Designing a minibinder against a YwqG family protein

The site in this talk poses a mixed chemical problem. Aromatic rings and greasy side chains sit close to a cluster of acids, with a few basic residues nearby. A binder has to cover the greasy surface, answer the charges, and still hold its own helices together. The target is a YwqG family protein from Cyanophyceae, and the binder is a minibinder of 94 residues.

Target sequence: MNYKPYIPIPPELEPYRDRIEATIRPFIEITIENNDQVDWWQSKFGGLPYLPKGFDYPKSSEGDYLFFIAQINFAEVPLLEGFPNQGIVQFYISYEFPYGLNYKNQTDQSGFRVLYFEKPDLNIKNIIRNFDFLPKTETNIIDGCCSLNFTQKYAPISYSGINEIVANDYFDLLDTNEGIFDEYIKLSYSCRSKIGGYPDFVRTELIYTVHLEEKTTEFLRNAIEQDPEILLFQMASESNDVLSINWIYSVCNFRILKDDLKKLDFSDIIYDWEY

Starting binder: MGLMDKVRELAKKEEPTPEDVEEVAEAFVDEYGDDLSSVFDSDDQVAQFRFHQIMGDIYDELKKTYPIEKAAELNKDIVEAILDKLFEYALENQ

Every structure and every outcome here was computed; nobody has checked any of it at the bench, so treat it all as a model's prediction. Mutations are always in the binder, and the residues they touch are always the target's.

In the starting model, binder helices 3 and 4 did most of the work. On helix 3, F49 sat among Y159, F181, I185 and C191, while R50 faced the acids E178 and D182. On helix 4, E69 paired with K104, and K76 lay against F97 and Y275. Helix 2 added V39 and F40 against Y249. Each variant below carried several mutations at once and was compared with the current lead, which at first was this starting design.

1. The first variant carried Q48F on helix 3 and K76T on helix 4. It came out far behind in the prediction, so the lead stayed. Q48 had only grazed C191, S237 and Y249, whereas K76 had lain along F97 and Y275. The model no longer placed the binder with confidence, so no new contacts can be read. Threonine is shorter than lysine and may have covered those rings poorly, but Q48F could equally be to blame.

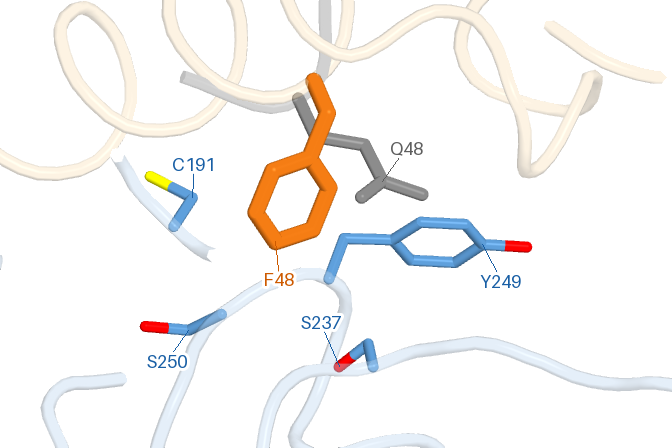
Close-up of Q48F, with the old side chain in gray, the new one in orange and the target's C191, S237, Y249 and S250 in blue. In every panel, a dashed line is a polar contact in that particular model; the discussion ignores those that don't recur across predictions.

2. Next came F49L and K63R on helix 3, with E69I on helix 4. The result was a large predicted loss, and the lead was unchanged. F49 had filled a greasy pocket lined by Y159, F181, I185, C191 and F201; K63 had no steady partner; E69 had formed a salt bridge with K104. The binder's placement became uncertain. A likely contributor is E69I, since isoleucine has no charge to offer K104.

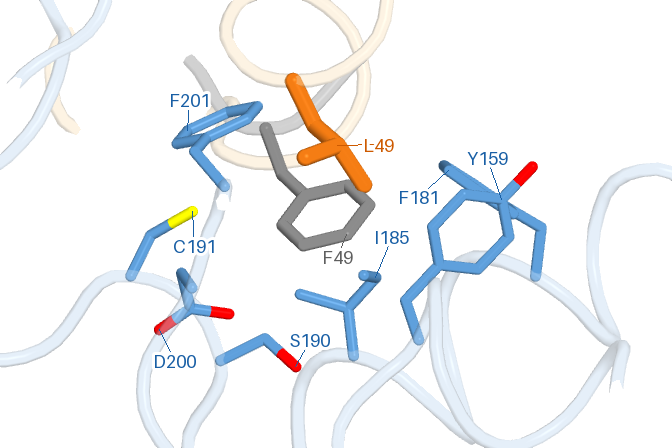
Close-up of F49L with the target's Y159, F181, I185, S190, C191, D200 and F201.

3. This variant combined K63M on helix 3 with A72Y and L83Y on helix 4. A large predicted loss followed, and the lead stood. A72 had rested against Y103 and L83 against Y249, while K63 had touched nothing steadily. No trustworthy pose emerged to show where the new side chains went. Tyrosine is much bulkier than alanine, so crowding at 72 is one possible reason.

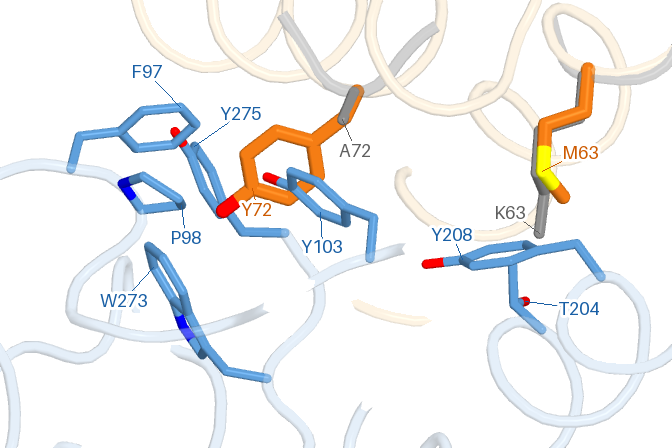
Close-up of A72Y and K63M, laid onto the earlier design's pose, with the target's F97, P98, Y103, T204, Y208, W273 and Y275.

4. Three mutations went in together: F40L on helix 2, and I68L and K76V on helix 4. The variant fell far behind in the prediction and was not carried forward. Before, F40 had met Y249, I68 had met Y103, and K76 had covered F97 and Y275. Again the model could not settle on a binding pose. F40L gave up an aromatic ring facing a tyrosine, which may have hurt, though the three changes cannot be separated.

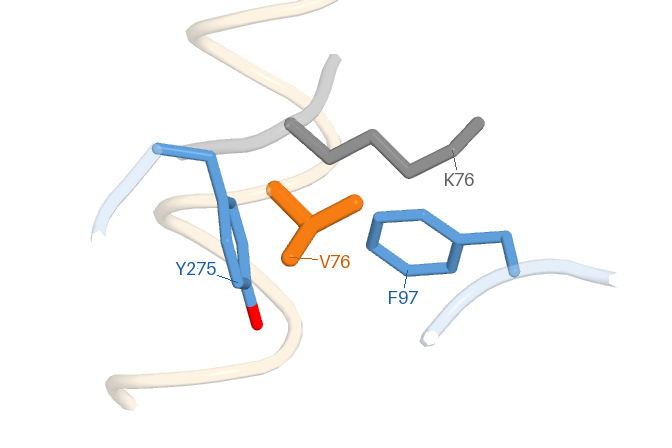
Close-up of K76V with the target's F97 and Y275.

5. Q45Y on helix 3 was paired with E69Q on helix 4. The prediction put this variant far behind, leaving the lead in place. This time the pose was readable. Q45 had touched C191 and hydrogen-bonded to R192; Y45 only skimmed R192, S237 and E238. E69 had been bridged to K104; Q69 merely brushed Y103. Q48 picked up Y249, which evidently did not compensate. Glutamine is neutral, so the charge pairing with K104 could not survive.

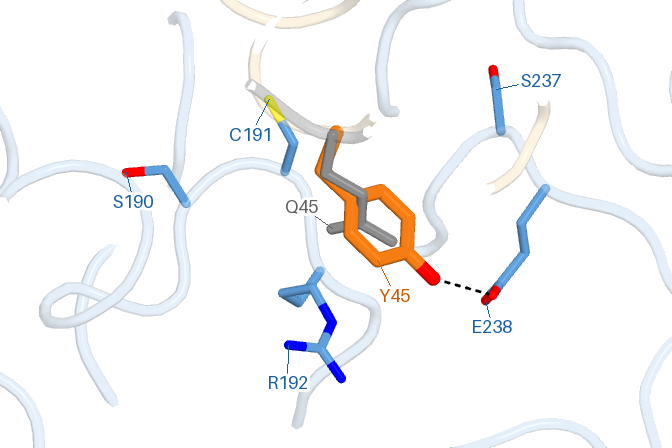
Close-up of Q45Y with the target's S190, C191, R192, S237 and E238.

6. Here F40Y on helix 2 joined F49I on helix 3 and E69K on helix 4. It was a large predicted loss, and the lead held. Y40 kept its contact with Y249. I49 still reached Y159, I185, C191 and F201 but let go of F181 and S190. K69 had no steady partner at all, and nearby R50 lost its salt bridge with D182. The clearest mismatch is at 69, where lysine set a positive charge against the positive K104.

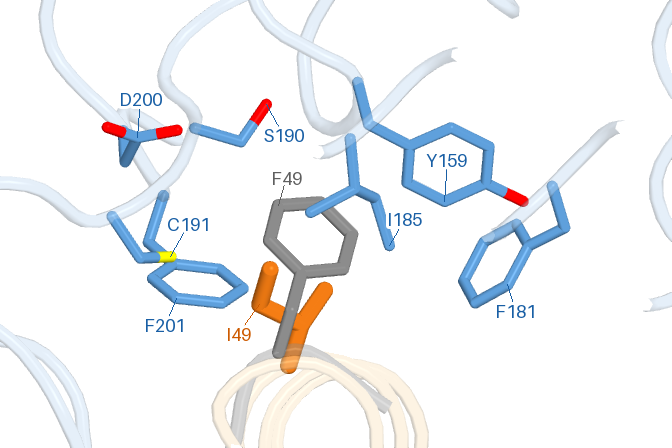
Close-up of F49I with the target's Y159, F181, I185, S190, C191, D200 and F201.

7. R50L and K63V on helix 3 were tried with A72T on helix 4. The variant finished far behind in the prediction, so nothing was carried forward. R50 had bridged E178 and D182 and hydrogen-bonded to the backbone of E178. L50 touched only L174 and F181. T72 stayed against Y103, and V63, like K63, had no steady contact. Leucine cannot answer acidic neighbors with charge, which probably explains part of the loss.

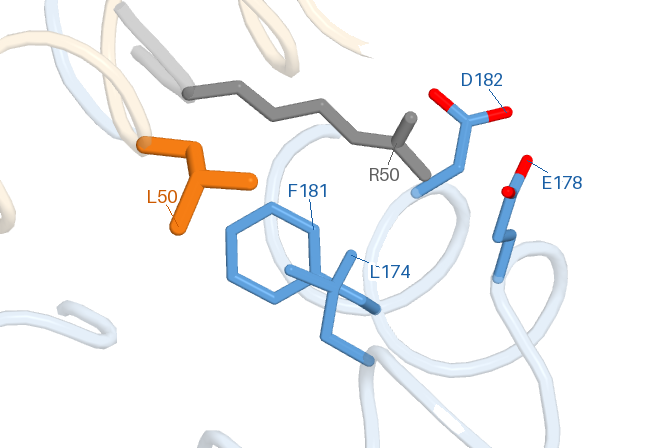
Close-up of R50L with the target's L174, E178, F181 and D182.

8. The next variant held H52K and Y59W on helix 3 and K76Y on helix 4. It came out ahead in the prediction and became the current lead. K52 kept F201, S250 and Y275 and added Y249. W59 left E274 for Y103 and R203. Y76 stayed on F97 and Y275, while V79 gained I248. An aromatic side chain at 76 seems well matched to the rings it faces, though the gain belongs to all three mutations together.

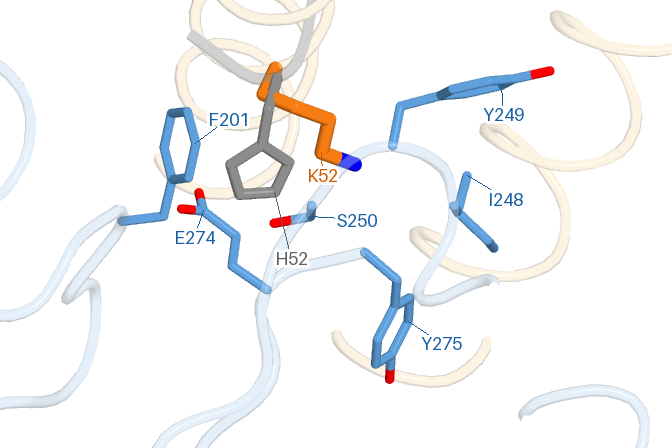
Close-up of H52K with the target's F201, I248, Y249, S250, E274 and Y275.

9. Onto that lead went K52L and Q53R, both on helix 3. A predicted gain resulted, and this variant took over as the lead. L52 kept all four of K52's partners: F201, Y249, S250 and Y275. Q53 had only grazed its surroundings, but R53 formed salt bridges with D172 and D175. Y76 also reached Y99, while N75 loosened from Y275. Positive arginine beside two acids is a sensible reason for the gain, although K52L came along with it.

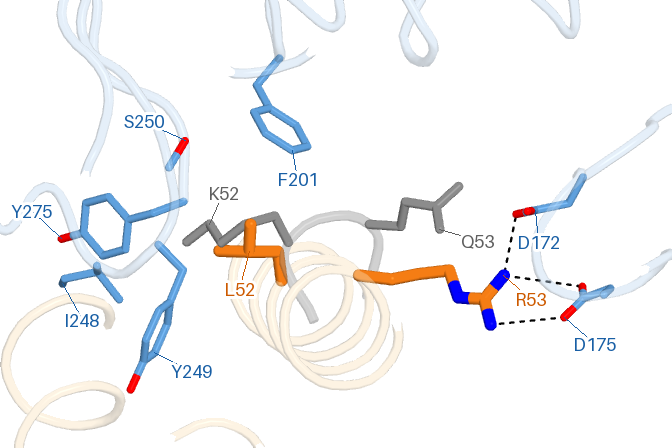
Close-up of K52L and Q53R with the target's D172, D175, F201, I248, Y249, S250 and Y275.

10. Q48F on helix 3 was combined with E69F and N75Q on helix 4. This was a large predicted loss, and the lead did not change. Q48 had been resting on Y249, E69 had been bridged to K104, and N75 had only lightly met Y275. The variant's pose was too uncertain to interpret. Phenylalanine, having no charge, cannot replace glutamate's pairing with K104, which may be part of the story.

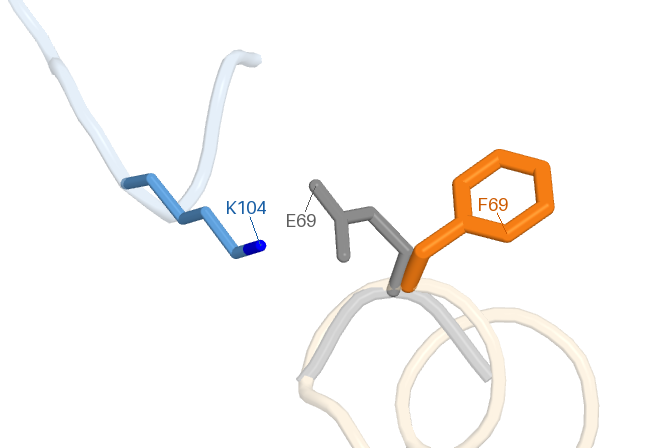
Close-up of E69F, laid onto the earlier design's pose, with the target's K104.

11. Q48W on helix 3 came with Y76I on helix 4. The prediction placed the variant far behind, and the lead remained. Y76 had been touching F97, Y99 and Y275, with a hydrogen bond to Y99; Q48 had sat on Y249. The model lost confidence in how the binder docked. Isoleucine has neither ring nor hydroxyl, so it could not have kept that hydrogen bond.

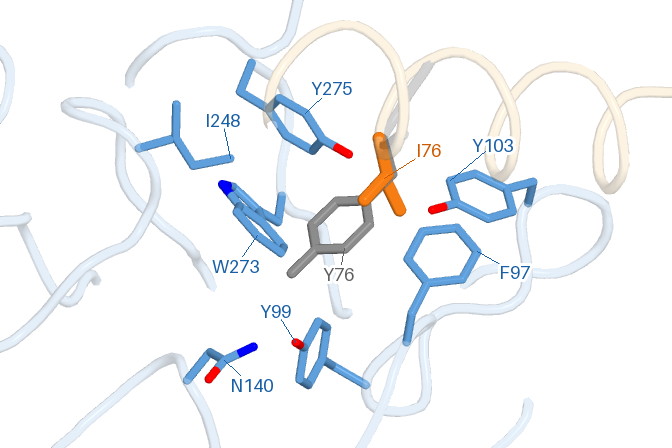
Close-up of Y76I, laid onto the earlier design's pose, with the target's F97, Y99, Y103, N140, I248, W273 and Y275.

12. This variant brought R50H on helix 3 together with E73R and Y76R on helix 4. It came out behind in the prediction, a plain loss rather than a large one, and the lead stayed. H50 still touched L174 but lost the salt bridge with E178 and the hydrogen bond to the backbone of L174. R73 only brushed F97, where E73 had made firmer contact. R76 kept F97 but lost Y99 and Y275. Arginine has no aromatic ring to set against those tyrosines, one plausible cost among several.

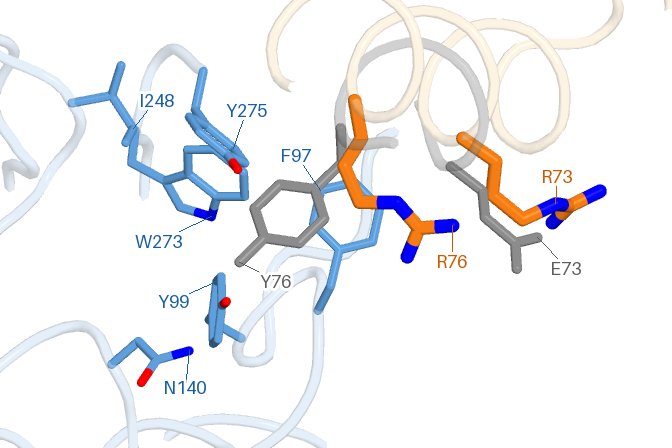
Close-up of Y76R and E73R with the target's F97, Y99, N140, I248, W273 and Y275.

13. Two mutations on helix 4, A72L and V79I, made up the next variant. A large predicted loss left the lead untouched. Yet L72 kept Y103 and added Y275, and I79 held the same partners as V79, I248 and Y275. Elsewhere, L52 lost Y275 and I68 lost K104, while L83 gained Y249. These contacts do not account for so large a drop.

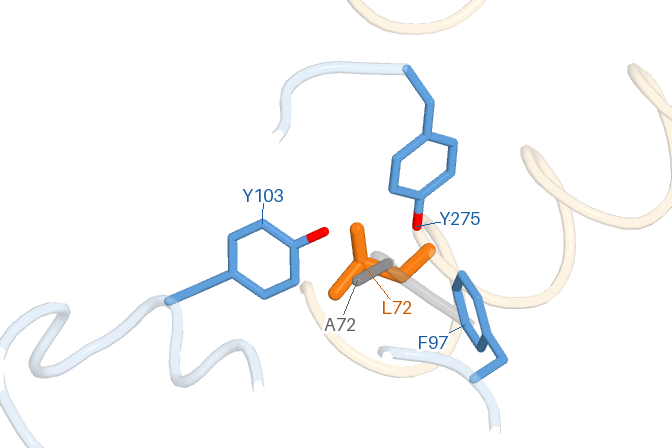
Close-up of A72L with the target's F97, Y103 and Y275.

14. R50Y on helix 3 was joined by E69W and Y76P on helix 4. The variant dropped far behind in the prediction, and the lead was kept. At stake were R50's salt bridge with E178, E69's with K104, and Y76's contacts with F97, Y99 and Y275. None could be followed, because no reliable pose came back. Proline generally disrupts the middle of a helix, so Y76P may have harmed the binder itself as well as the interface.

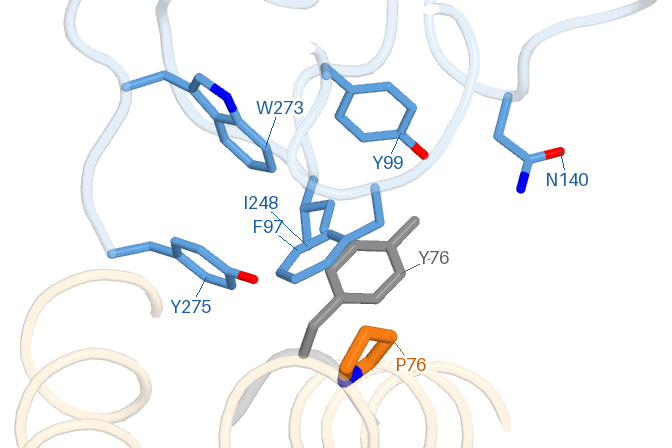
Close-up of Y76P with the target's F97, Y99, N140, I248, W273 and Y275.

15. G56S on helix 3 went in with E73R and N75H on helix 4. This variant came out ahead in the prediction and became the new lead. S56 rested on R203, which G56 had only grazed. R73 kept E73's contact with F97, and H75 settled against Y275 where N75 had barely reached. L52 gave up Y249. Histidine's aromatic ring is a reasonable partner for a tyrosine, but the three mutations share the credit.

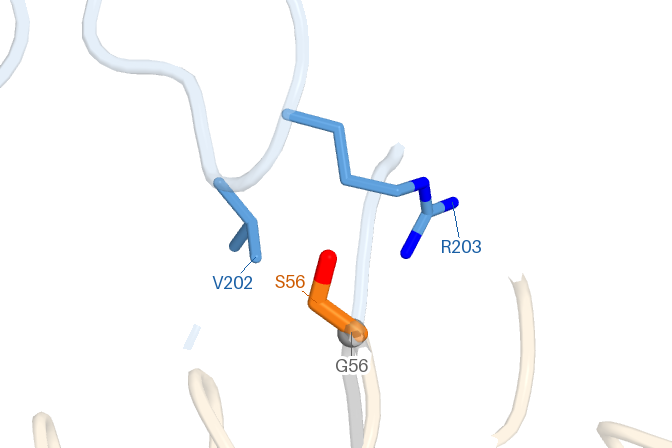
Close-up of G56S with the target's V202 and R203.

16. Now the lead received Q48F and F49Y on helix 3 and R73F on helix 4. The outcome was a large predicted loss, and the lead stayed. F48 still met Y249, and F73 still met F97. Y49 kept its old partners, Y159, F181, I185 and C191, and added L174 and F201. V39 lost Y249, and R50 lost its hydrogen bond to the backbone of L174. Those losses look too small to explain the result.

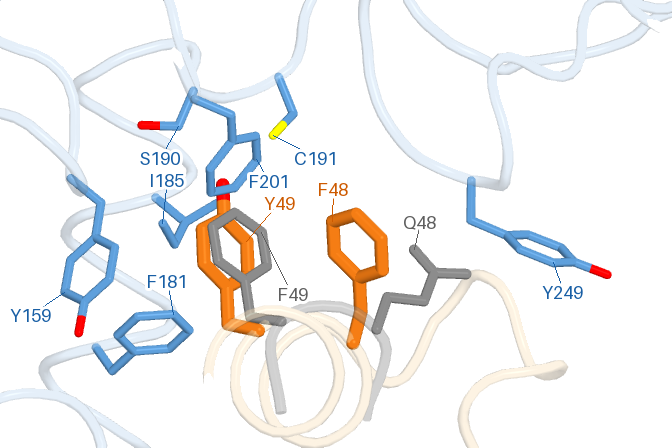
Close-up of F49Y and Q48F with the target's Y159, F181, I185, S190, C191, F201 and Y249.

17. The variant here carried R53K on helix 3 with Y76L and E80L on helix 4. It landed far behind in the prediction, and the lead was retained. K53 lost both salt bridges, to D172 and D175, despite having the same charge as arginine. L76 held F97 and Y275 but lost Y99 and I248. L80 barely met I248, where E80 had no steady contact. Leucine lacks tyrosine's hydroxyl, so the hydrogen bond to Y99 had to go.

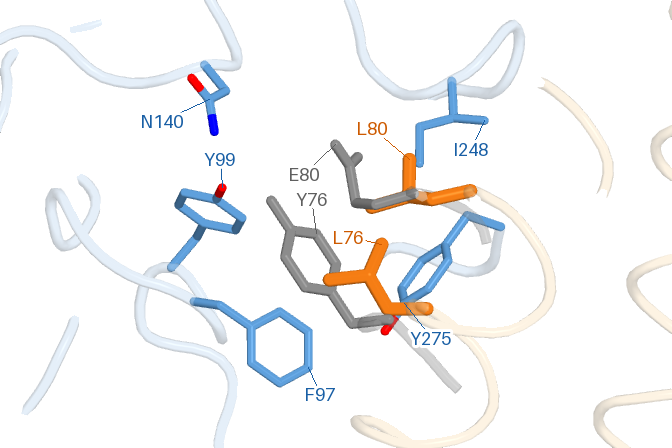
Close-up of Y76L and E80L with the target's F97, Y99, N140, I248 and Y275.

The overall best was therefore the variant from paragraph 15. It differs from the start by H52L, Q53R, G56S, Y59W, E73R, N75H and K76Y, and its predicted advantage over the start is large.

Final binder: MGLMDKVRELAKKEEPTPEDVEEVAEAFVDEYGDDLSSVFDSDDQVAQFRFLRIMSDIWDELKKTYPIEKAARLHYDIVEAILDKLFEYALENQ

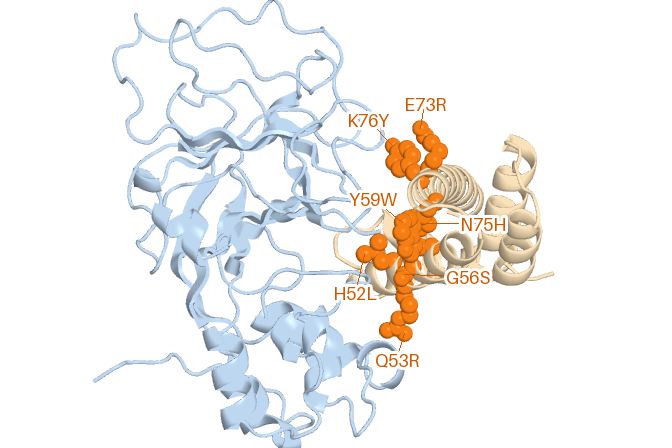
The whole final complex, with the target in pale blue, the binder in pale orange and the side chains that differ from the start as orange spheres.

What does this target want from a binder? The predictions favor a greasy, aromatic core with well-placed charges around it. Because every variant mixed mutations, these lessons are patterns, not isolated effects.

At 49, they favor keeping phenylalanine in the pocket formed by Y159, F181, I185 and C191; leucine, isoleucine and tyrosine all appeared only in losing variants. At 76, tyrosine looks best, covering F97, Y99, I248 and Y275. Threonine, valine, isoleucine, leucine, arginine and proline there all came with losses.

Charge matters at the edges. Arginine at 50 faces E178, and leucine, histidine and tyrosine each arrived with a loss. Arginine at 53 pairs with D172 and D175, and lysine did not hold those contacts. Glutamate at 69 answers K104; neutral replacements and lysine all fared badly in combination.

Around these anchors, leucine at 52, serine at 56, tryptophan at 59 and histidine at 75 belong to the best design, though their separate shares are unknown. Arginine at 73 sat in both a losing and a winning variant, so it is tolerated at least in the right company.

As for what to avoid, the predictions disfavored trading away the charges at 50, 53 and 69 or the ring at 76. They also give reason for caution about enlarging A72, which rests on Y103, or placing a large aromatic at 48. Every variant that did either fell far behind, even when the contacts looked intact.